Designing a nanobody against a tea plant pentatricopeptide repeat protein

The target is pentatricopeptide repeat-containing protein At5g16640, mitochondrial-like isoform X1, from Camellia sinensis, and this sequence may be one domain of it: MEIIVLMVTETNKNVFPDVLTFNTLINAFCKEGMAKEAENVLEFMVQRGVGPVVVTYNTLTDGYCLLGHMDRAIEVFHSMVDKGIEPNILCYNILINGYCKNIKIEEKRP

The starting binder is a nanobody of 113 residues: DVQLVESGGGLVQPGGSLRLSCAASESLFRFYIMAWYRQGPGEQRELVAVIAGNGGSNYADSVKGRFTISRDNAKNMVYLLMSNLRPEDTAVYYCNRPSARPWGQGTQVTVSS

The two are predicted to dock like this:
């Protein structure tokens, strides 16, 4: 929370961040392997009344796919669908390519 | 949780064909990604094919050109058309959303002379 607020105020001194600024933040966190922090930004933008769009979810999903965290990637995707945001072709391509790139026989089991 | 019923397996000779079916009970089925997996004797379960809600698909290298995944969103069905079957395709085949639990019972495919 504090880190998100600090980055937002320093990045956009005169204007509260819009969806594009939040998407940039999410992407930056994902590129550094900080996918949980990226999810916190998503939750913060919703709390502040800035509605996520399909690009917001695609950025986070792609971030998890690049880390090989396919379970989290698919959970983010399902969250988007459950909120009534329809997937586009880019969203599907991120995931089907991610599964094929991360196709490993080993599967974590309880 | 989605209930999944796989069917269409059986005994087939090498070079033969089978079509597997998967019935899924899910109201948002048309948007979800669906996949076929298989598990051979003494082997780990492996991804065979994946299909997006809009029909885009991808395959494991071992089955490319021989298997075709498809879906019918009106009927909540996923299919796997298997052609030019080989003995190494012998496995229990499972349908699921990727990373989802539980698994169905699967359908046995046996390729033998």
């Amino acid at each position: 929370m504090e880190i998100i607020v600090l980055m937002v105020t320093e990045t956009n001194k005169n204007v509260f961040p819009d969806v594009l600024t939040f998407n940039t933040l999410i992407n930056a966190f994902c590129k550094e392997g900080m996918a949980k922090e990226a999810e916190n930004v998503l939750e913060f933008m919703v709390q502040r009344g800035v509605g996520p769009v399909v690009v917001t979810y695609n950025t986070l999903t792609d971030g998890y796919c690049l880390l090989g965290h396919m379970d989290r990637a698919i959970e983010v995707f399902h969250s988007m669908v459950d909120k009534g945001i329809e997937p586009n072709i880019l969203c599907y391509n991120i995931l089907i390519n991610g599964y094929c790139k991360n196709i490993k026989i080993e599967e974590k089991r309880p | 949780d989605v209930q999944l019923v796989e069917s269409g397996g059986g005994l087939v000779q090498p070079g033969g064909s089978l079509r597997l079916s998967c019935a899924a009970s899910e109201s948002l089925f048309r948007f979800y990604i669906m996949a076929w997996y298989r598990q051979g004797p003494g082997e780990q379960r492996e991804l065979v094919a994946v299909i997006a809600g809009n029909g885009g698909s991808n395959y494991a290298d071992s089955v490319k050109g021989r298997f075709t995944i498809s879906r019918d969103n009106a009927k909540n069905m996923v299919y796997l058309l298997m052609s030019n079957l080989r003995p190494e395709d012998t496995a229990v085949y499972y349908c699921n959303r990727p990373s989802a639990r539980p698994w169905g019972q699967g359908t046995q495919v046996t390729v033998s002379s």

Residues are numbered sequentially along each chain, not by an antibody scheme. All structures here are computed, and every binding outcome is inferred from them rather than measured.

The site is mostly helical. The target offers the nonpolar and aromatic side chains of I74, F77, V81, Y92, L95, I96, Y99 and C100, along with H78 and the acidic D71, D82 and E86. The binder meets them with its three loops, CDR1 to CDR3, and framework residue L47. Each round makes substitutions in the parent sequence, the best design so far, and is judged against it.

Round 1. What does I33→V + G53→V do? The binder's I33, in CDR1, packs against target Y92 and L95, while G53, in CDR2, only grazes Y92.

Result: The variant is far less likely to bind, by the model, and has no reliable pose. Lost packing at 33 or crowding at 53 could be responsible.

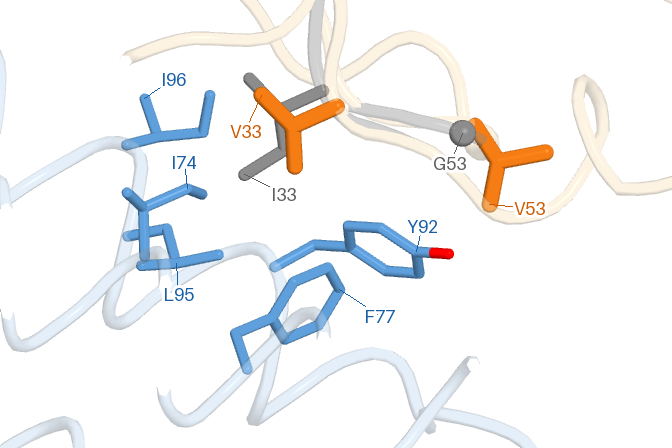
I33→V + G53→V near target Y92, L95 and I96, with old side chains in gray, new ones in orange and target residues in blue. These views use one predicted model apiece and draw its polar contacts as dashes; a bond that most other predictions lack is treated as absent in the text.

Round 2. In CDR2, A52 rests against target Y92 and I96, and N54 against Y92. How does A52→L + N54→F fare?

Result: By the model, binding is much less likely. No dependable complex emerges, perhaps because one or both larger side chains lack room beside target Y92.

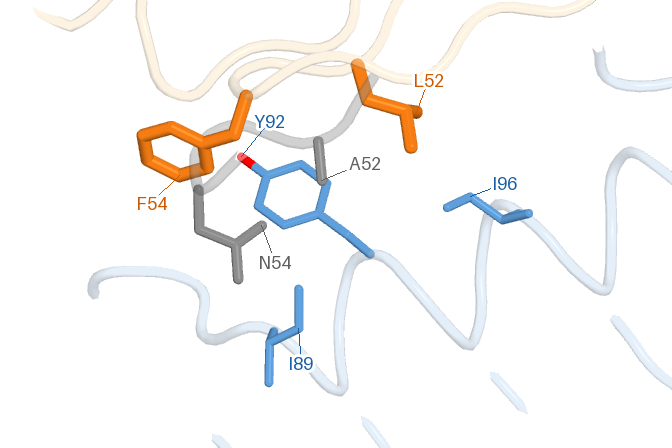
A52→L + N54→F beside target I89, Y92 and I96.

Round 3. What about Y32→F + G53→M? CDR1's Y32 lies against target H78 and V81 and hydrogen-bonds to D82, and the binder's G53 brushes target Y92.

Result: This design is far less likely to bind, by the model, which cannot place it with confidence. Phenylalanine lacks the hydroxyl for the bond to target D82, though the methionine may also be at fault.

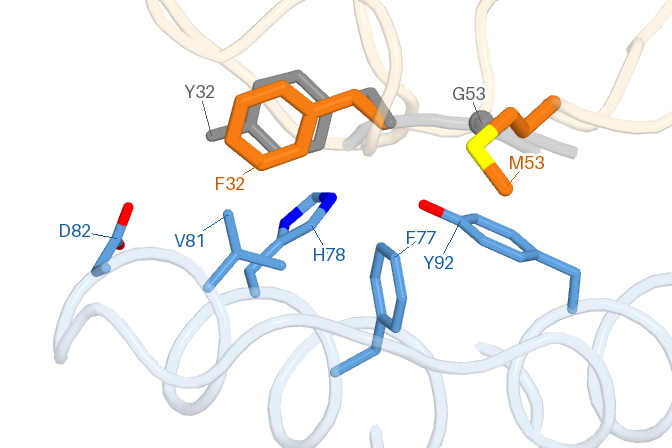
Y32→F + G53→M with target H78, V81, D82 and Y92.

Round 4. R101, in CDR3, makes only glancing contact with target R109. Does R101→I change anything?

Result: The variant is about as likely to bind, by the model, and is not kept. Isoleucine finds no consistent contact, suggesting that this position contributes little.

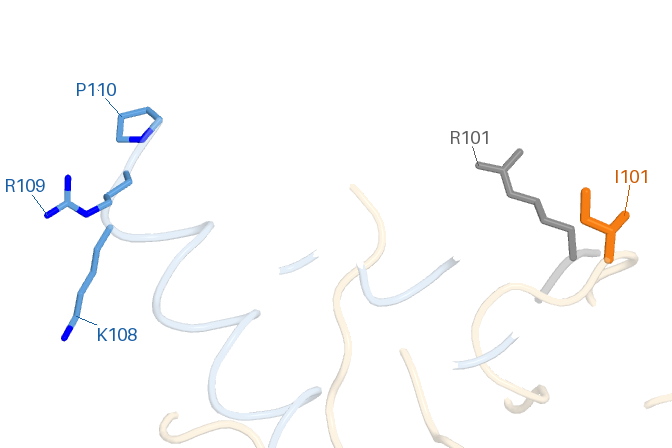
R101→I near target K108, R109 and P110.

Round 5. What follows from A52→I + Y59→D, both in CDR2? The alanine touches target Y92 and I96, and the tyrosine just reaches target C100.

Result: Binding becomes far less likely, by the model, with no trustworthy pose. Branched bulk at 52 and a new charge at 59 are both plausible causes.

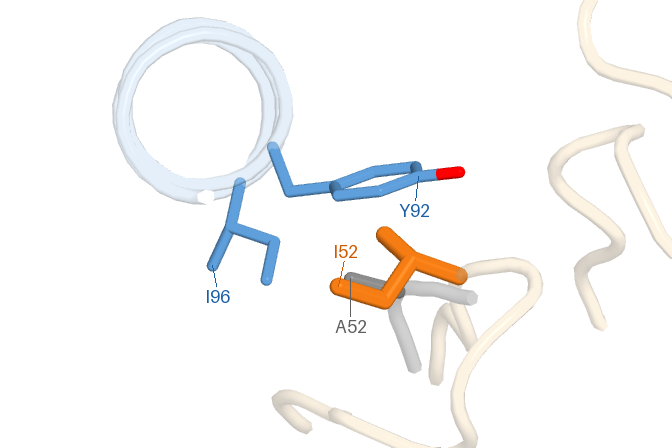
A52→I beside target Y92 and I96.

Round 6. In CDR1, L28 leans on target V81, and I33 on target Y92 and L95. What does L28→Y + I33→T bring?

Result: The pair is much less likely to bind, by the model, and its placement is uncertain. A small polar threonine may suit this greasy patch poorly, but its effect cannot be separated from the tyrosine's.

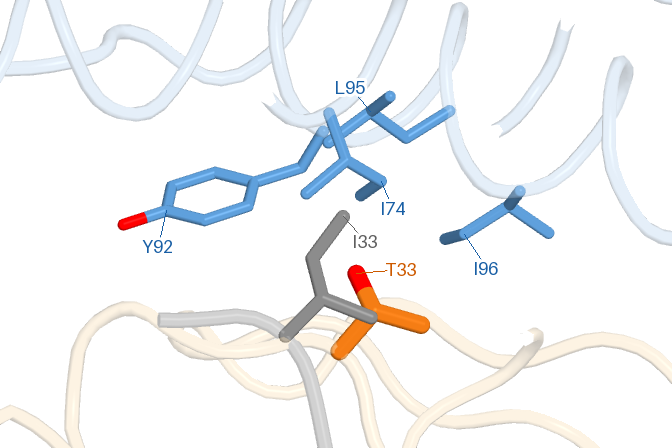
I33→T among target I74, Y92, L95 and I96.

Round 7. How does F31→L + S99→A compare? CDR1's F31 contacts target V81, E86 and P87, with a backbone hydrogen bond to Y92. CDR3's S99 touches and hydrogen-bonds to target D71.

Result: The design is more likely to bind, by the model, and becomes the parent sequence. L31 keeps the old contacts except target P87, and A99 gives up the hydrogen bond, only skimming target D71 and I74. The binder's R30 gains a salt bridge to target E86. That pairing may explain the gain, but neither substitution can be credited alone.

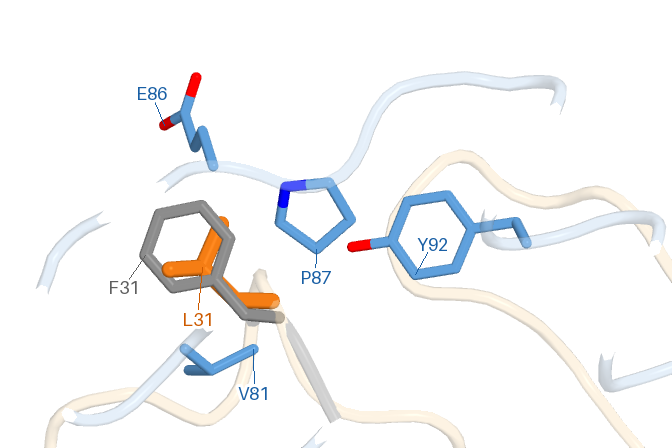
F31→L with target V81, E86, P87 and Y92.

Round 8. The binder's R30 now pairs with target E86, and its I33 sits among target F77, Y92, L95 and I96. What happens with R30→I + I33→E?

Result: By the model, the variant is far less likely to bind, and no convincing pose remains. Isoleucine cannot form the salt bridge, and glutamate would put a charge among nonpolar side chains. Either could be costly.

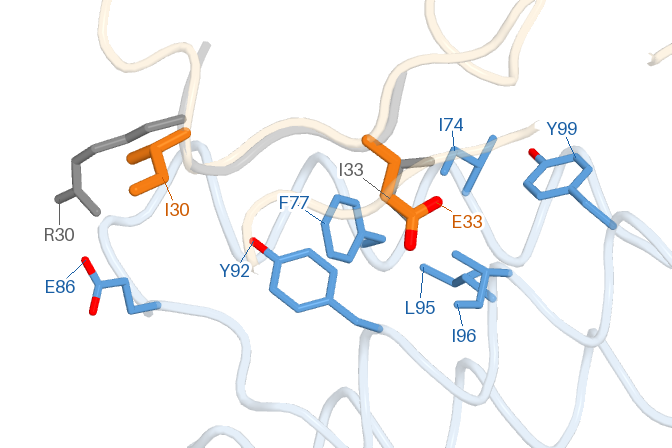
R30→I + I33→E laid onto the parent's pose, near target F77, E86, Y92, L95 and I96.

Round 9. What does A52→V do alone? In the current parent, this alanine contacts target Y92.

Result: It makes the nanobody far less likely to bind, by the model. Valine touches target Y92 and I96, and binder L31 reaches target P87. However, target Y92 loses its backbone hydrogen bond with L31 and its packing with I33, and binder V50 leaves target I96. Even a little extra bulk at 52 seems to displace its neighbours.

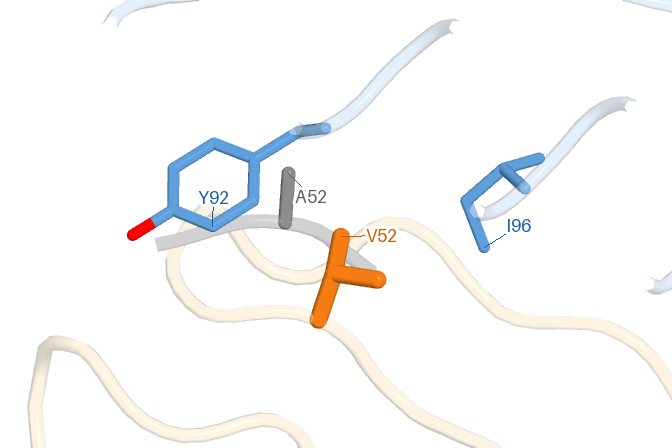
A52→V against target Y92 and I96.

Round 10. The binder's L31 touches target V81 and E86 and has a backbone hydrogen bond to Y92. How does L31→P fare?

Result: Binding is much less likely, by the model. Proline retains target V81 and the hydrogen bond but loses E86. Binder I33 parts from target F77, while binder N58 picks up target I96. The rigid ring may distort CDR1.

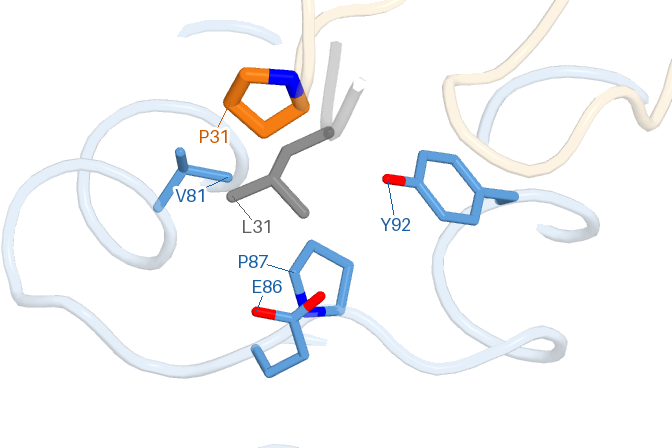
L31→P near target V81, E86, P87 and Y92.

Round 11. What comes of G53→D, where the binder's glycine scarcely meets target Y92?

Result: The variant is far less likely to bind, by the model, and lacks a reliable pose. The loop may rely on glycine's flexibility, or the acid may be repelled by target E86.

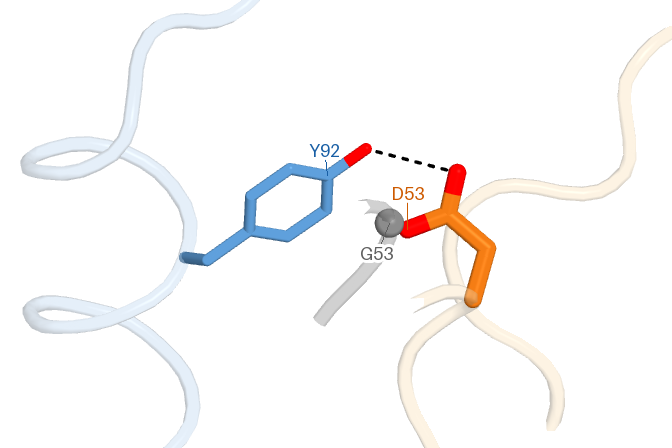
G53→D beside target Y92.

Round 12. And G53→R + Y59→V? The old residues make only faint contact, with target Y92 and C100 respectively.

Result: This design is less likely to bind, by the model. R53 lies against target Y92 and forms a salt bridge with E86, while V59 grazes target I103. Binder V50 and A52 gain target Y99 and I96 respectively, but R30 and L31 lose target E86, and I33 loses target F77. The arginine may take E86 at CDR1's expense, although the valine's share is unknown.

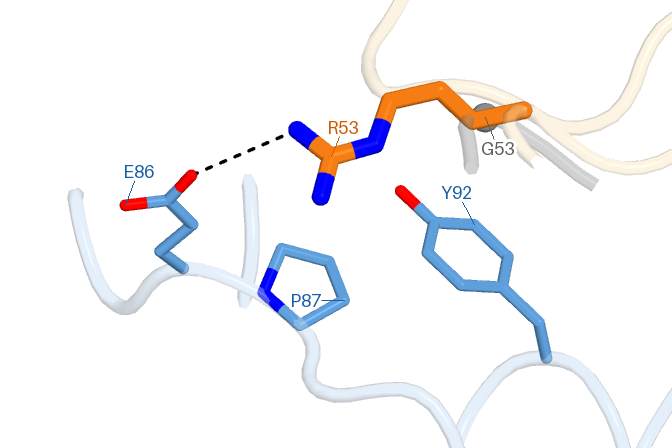
G53→R with target E86, P87 and Y92.

Round 13. What does L31→M + N58→Y do? L31 contacts target V81, E86 and Y92, while CDR2's N58 hydrogen-bonds to target N97 and touches C100.

Result: By the model, binding is about equally likely, so the parent sequence stays. M31 adds target P87. Y58 trades the hydrogen bond for packing across target Y99, C100 and I103, and binder V50 also reaches Y99. The extra packing may merely offset the lost bond.

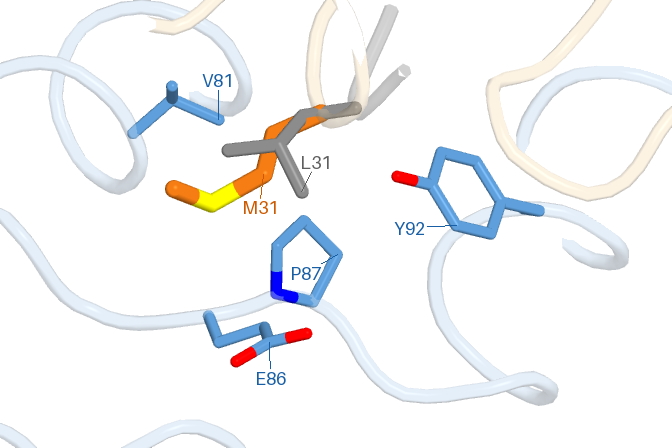
L31→M near target V81, E86, P87 and Y92.

Round 14. How about L31→W, replacing the same leucine against target V81, E86 and Y92?

Result: The likelihood of binding is roughly unchanged, by the model, and leucine stays. Tryptophan keeps those contacts and spreads over target G84, I85 and P87. Binder A52 gains target I96, and N58 loses its bond to target N97. Position 31 appears to have room for bulk without rewarding it.

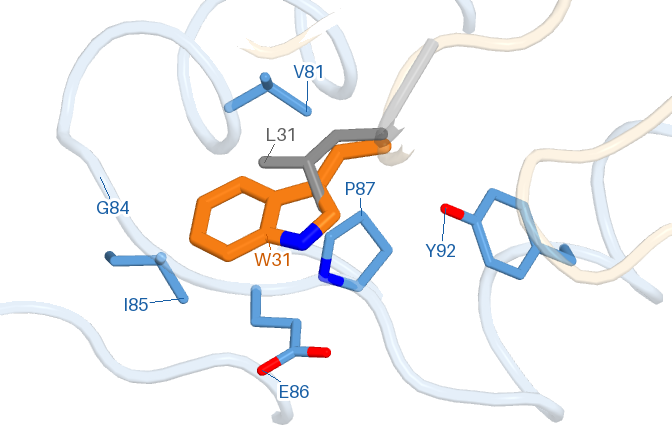
L31→W with target V81, G84, I85, E86, P87 and Y92.

Round 15. V50, in CDR2, sits against target I96. What is the effect of V50→N?

Result: The nanobody is far less likely to bind, by the model, and cannot be placed with confidence. A polar amide probably pays to shed water against this nonpolar surface.

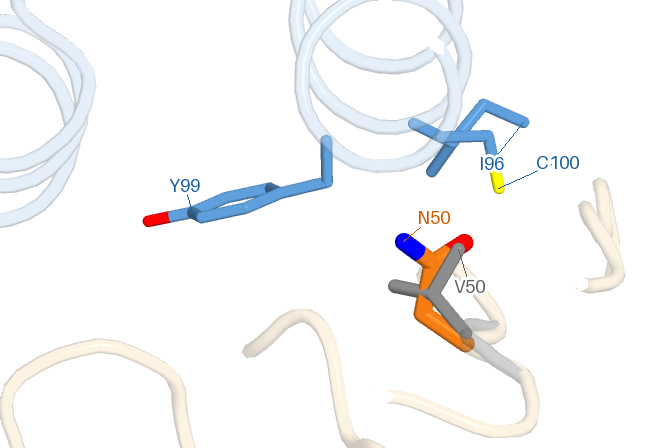
V50→N laid onto the parent's pose, near target I96, Y99 and C100.

Round 16. What does A52→I do by itself, at the alanine resting on target Y92?

Result: Binding is much less likely, by the model, with no dependable pose. Every larger residue tried at 52 has come with a large loss, which points to a tight space.

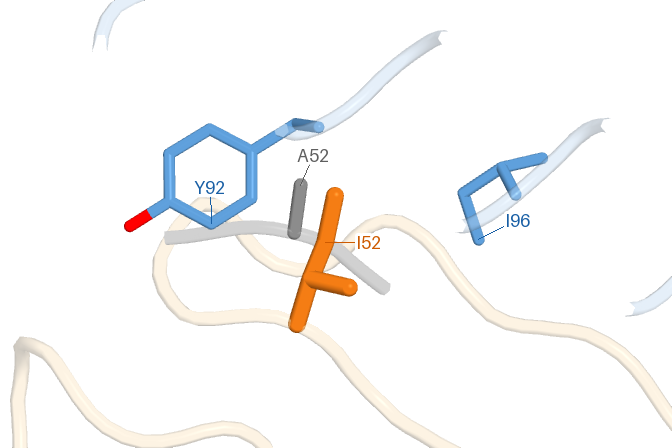
A52→I next to target Y92 and I96.

Round 17. Binder Y32 contacts target H78 and V81 and hydrogen-bonds to D82, while binder A99 skims target D71 and I74. How does Y32→I + A99→V turn out?

Result: By the model, it is far less likely to bind, and no clear complex forms. Both designs lacking Y32 fare badly, suggesting that the tyrosine matters, but each carries a second substitution.

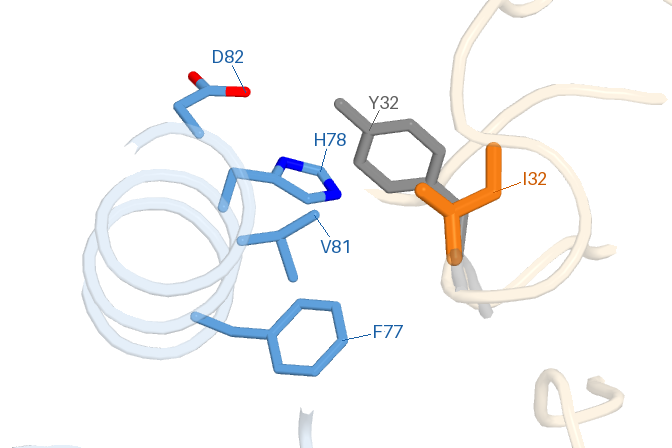
Y32→I with target F77, H78, V81 and D82.

Round 18. What happens with I33→F, where the isoleucine sits among target F77, Y92, L95 and I96?

Result: The variant is more likely to bind, by the model, and becomes the parent sequence. F33 keeps those contacts, adds target I74 and makes a backbone hydrogen bond to H78. Binder L31 gains target P87, A52 gains target I96, V50 shifts from target I96 to Y99, and N58 loses its bond to target N97. The aromatic ring probably fills this nonpolar hollow more completely.

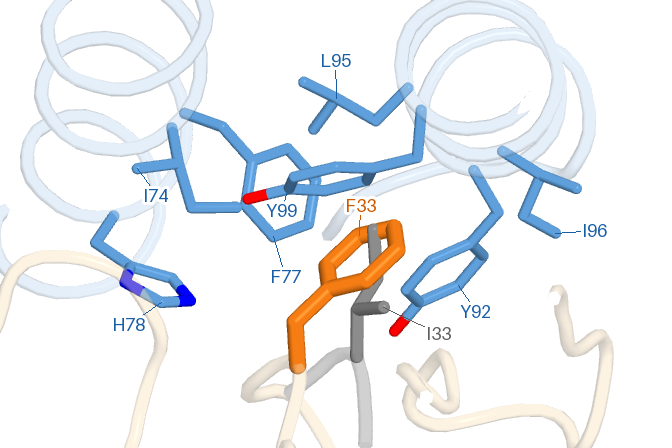
I33→F among target I74, F77, H78, Y92, L95 and I96.

Round 19. Binder N58 now hydrogen-bonds to the backbone of target I96 and touches C100. What does N58→A do?

Result: Binding is more likely, by the model, and the substitution is kept. A58 nestles against target Y99 and C100, and binder F33 also reaches Y99. Tyrosine was accommodated at 58 in round 13, so size alone is an unlikely explanation. The amide's hydrogen bond may simply have been worth less than the new nonpolar fit.

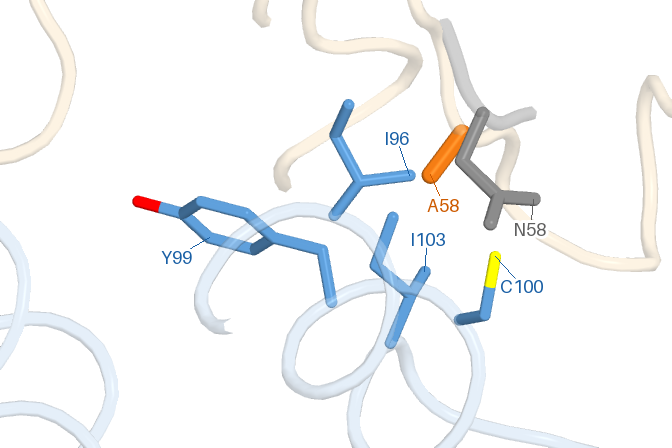
N58→A near target I96, Y99, C100 and I103.

The best design carries F31→L + I33→F + N58→A + S99→A. It is far more likely to bind than the start, by the model, and its predicted interface is confident. Its sequence is: DVQLVESGGGLVQPGGSLRLSCAASESLFRLYFMAWYRQGPGEQRELVAVIAGNGGSAYADSVKGRFTISRDNAKNMVYLLMSNLRPEDTAVYYCNRPAARPWGQGTQVTVSS

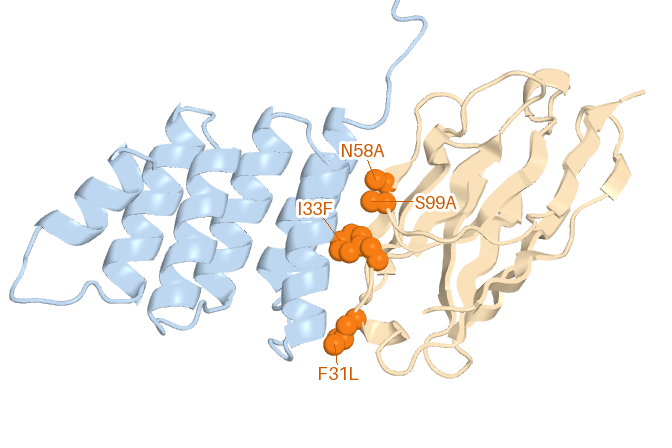
The whole final complex, with the target in pale blue, the binder in pale orange and side chains that differ from the start as orange spheres.

What does this target want from a binder? The predictions favor a nonpolar core, with phenylalanine at binder position 33 against target I74, F77, Y92, L95, I96 and Y99. Beside it they favor a nonpolar valine at 50 and alanines at 52 and 58, while the unvaried L47 and P98 also cover target Y99. At the acidic edge, the favored design pairs R30 with target E86 and Y32 with target D82, though neither was changed alone. Position 31 accepts leucine or tryptophan, and apparently methionine, and 99 can do without its hydrogen bond.

The predictions argue against extra bulk at 52, a polar amide at 50, proline at 31 and replacing G53. Smaller or polar residues at 33 also look unfavorable, although they appear only in paired substitutions. Above all, the predictions favor new contacts that leave the binder's packing around target F77 and Y92 intact.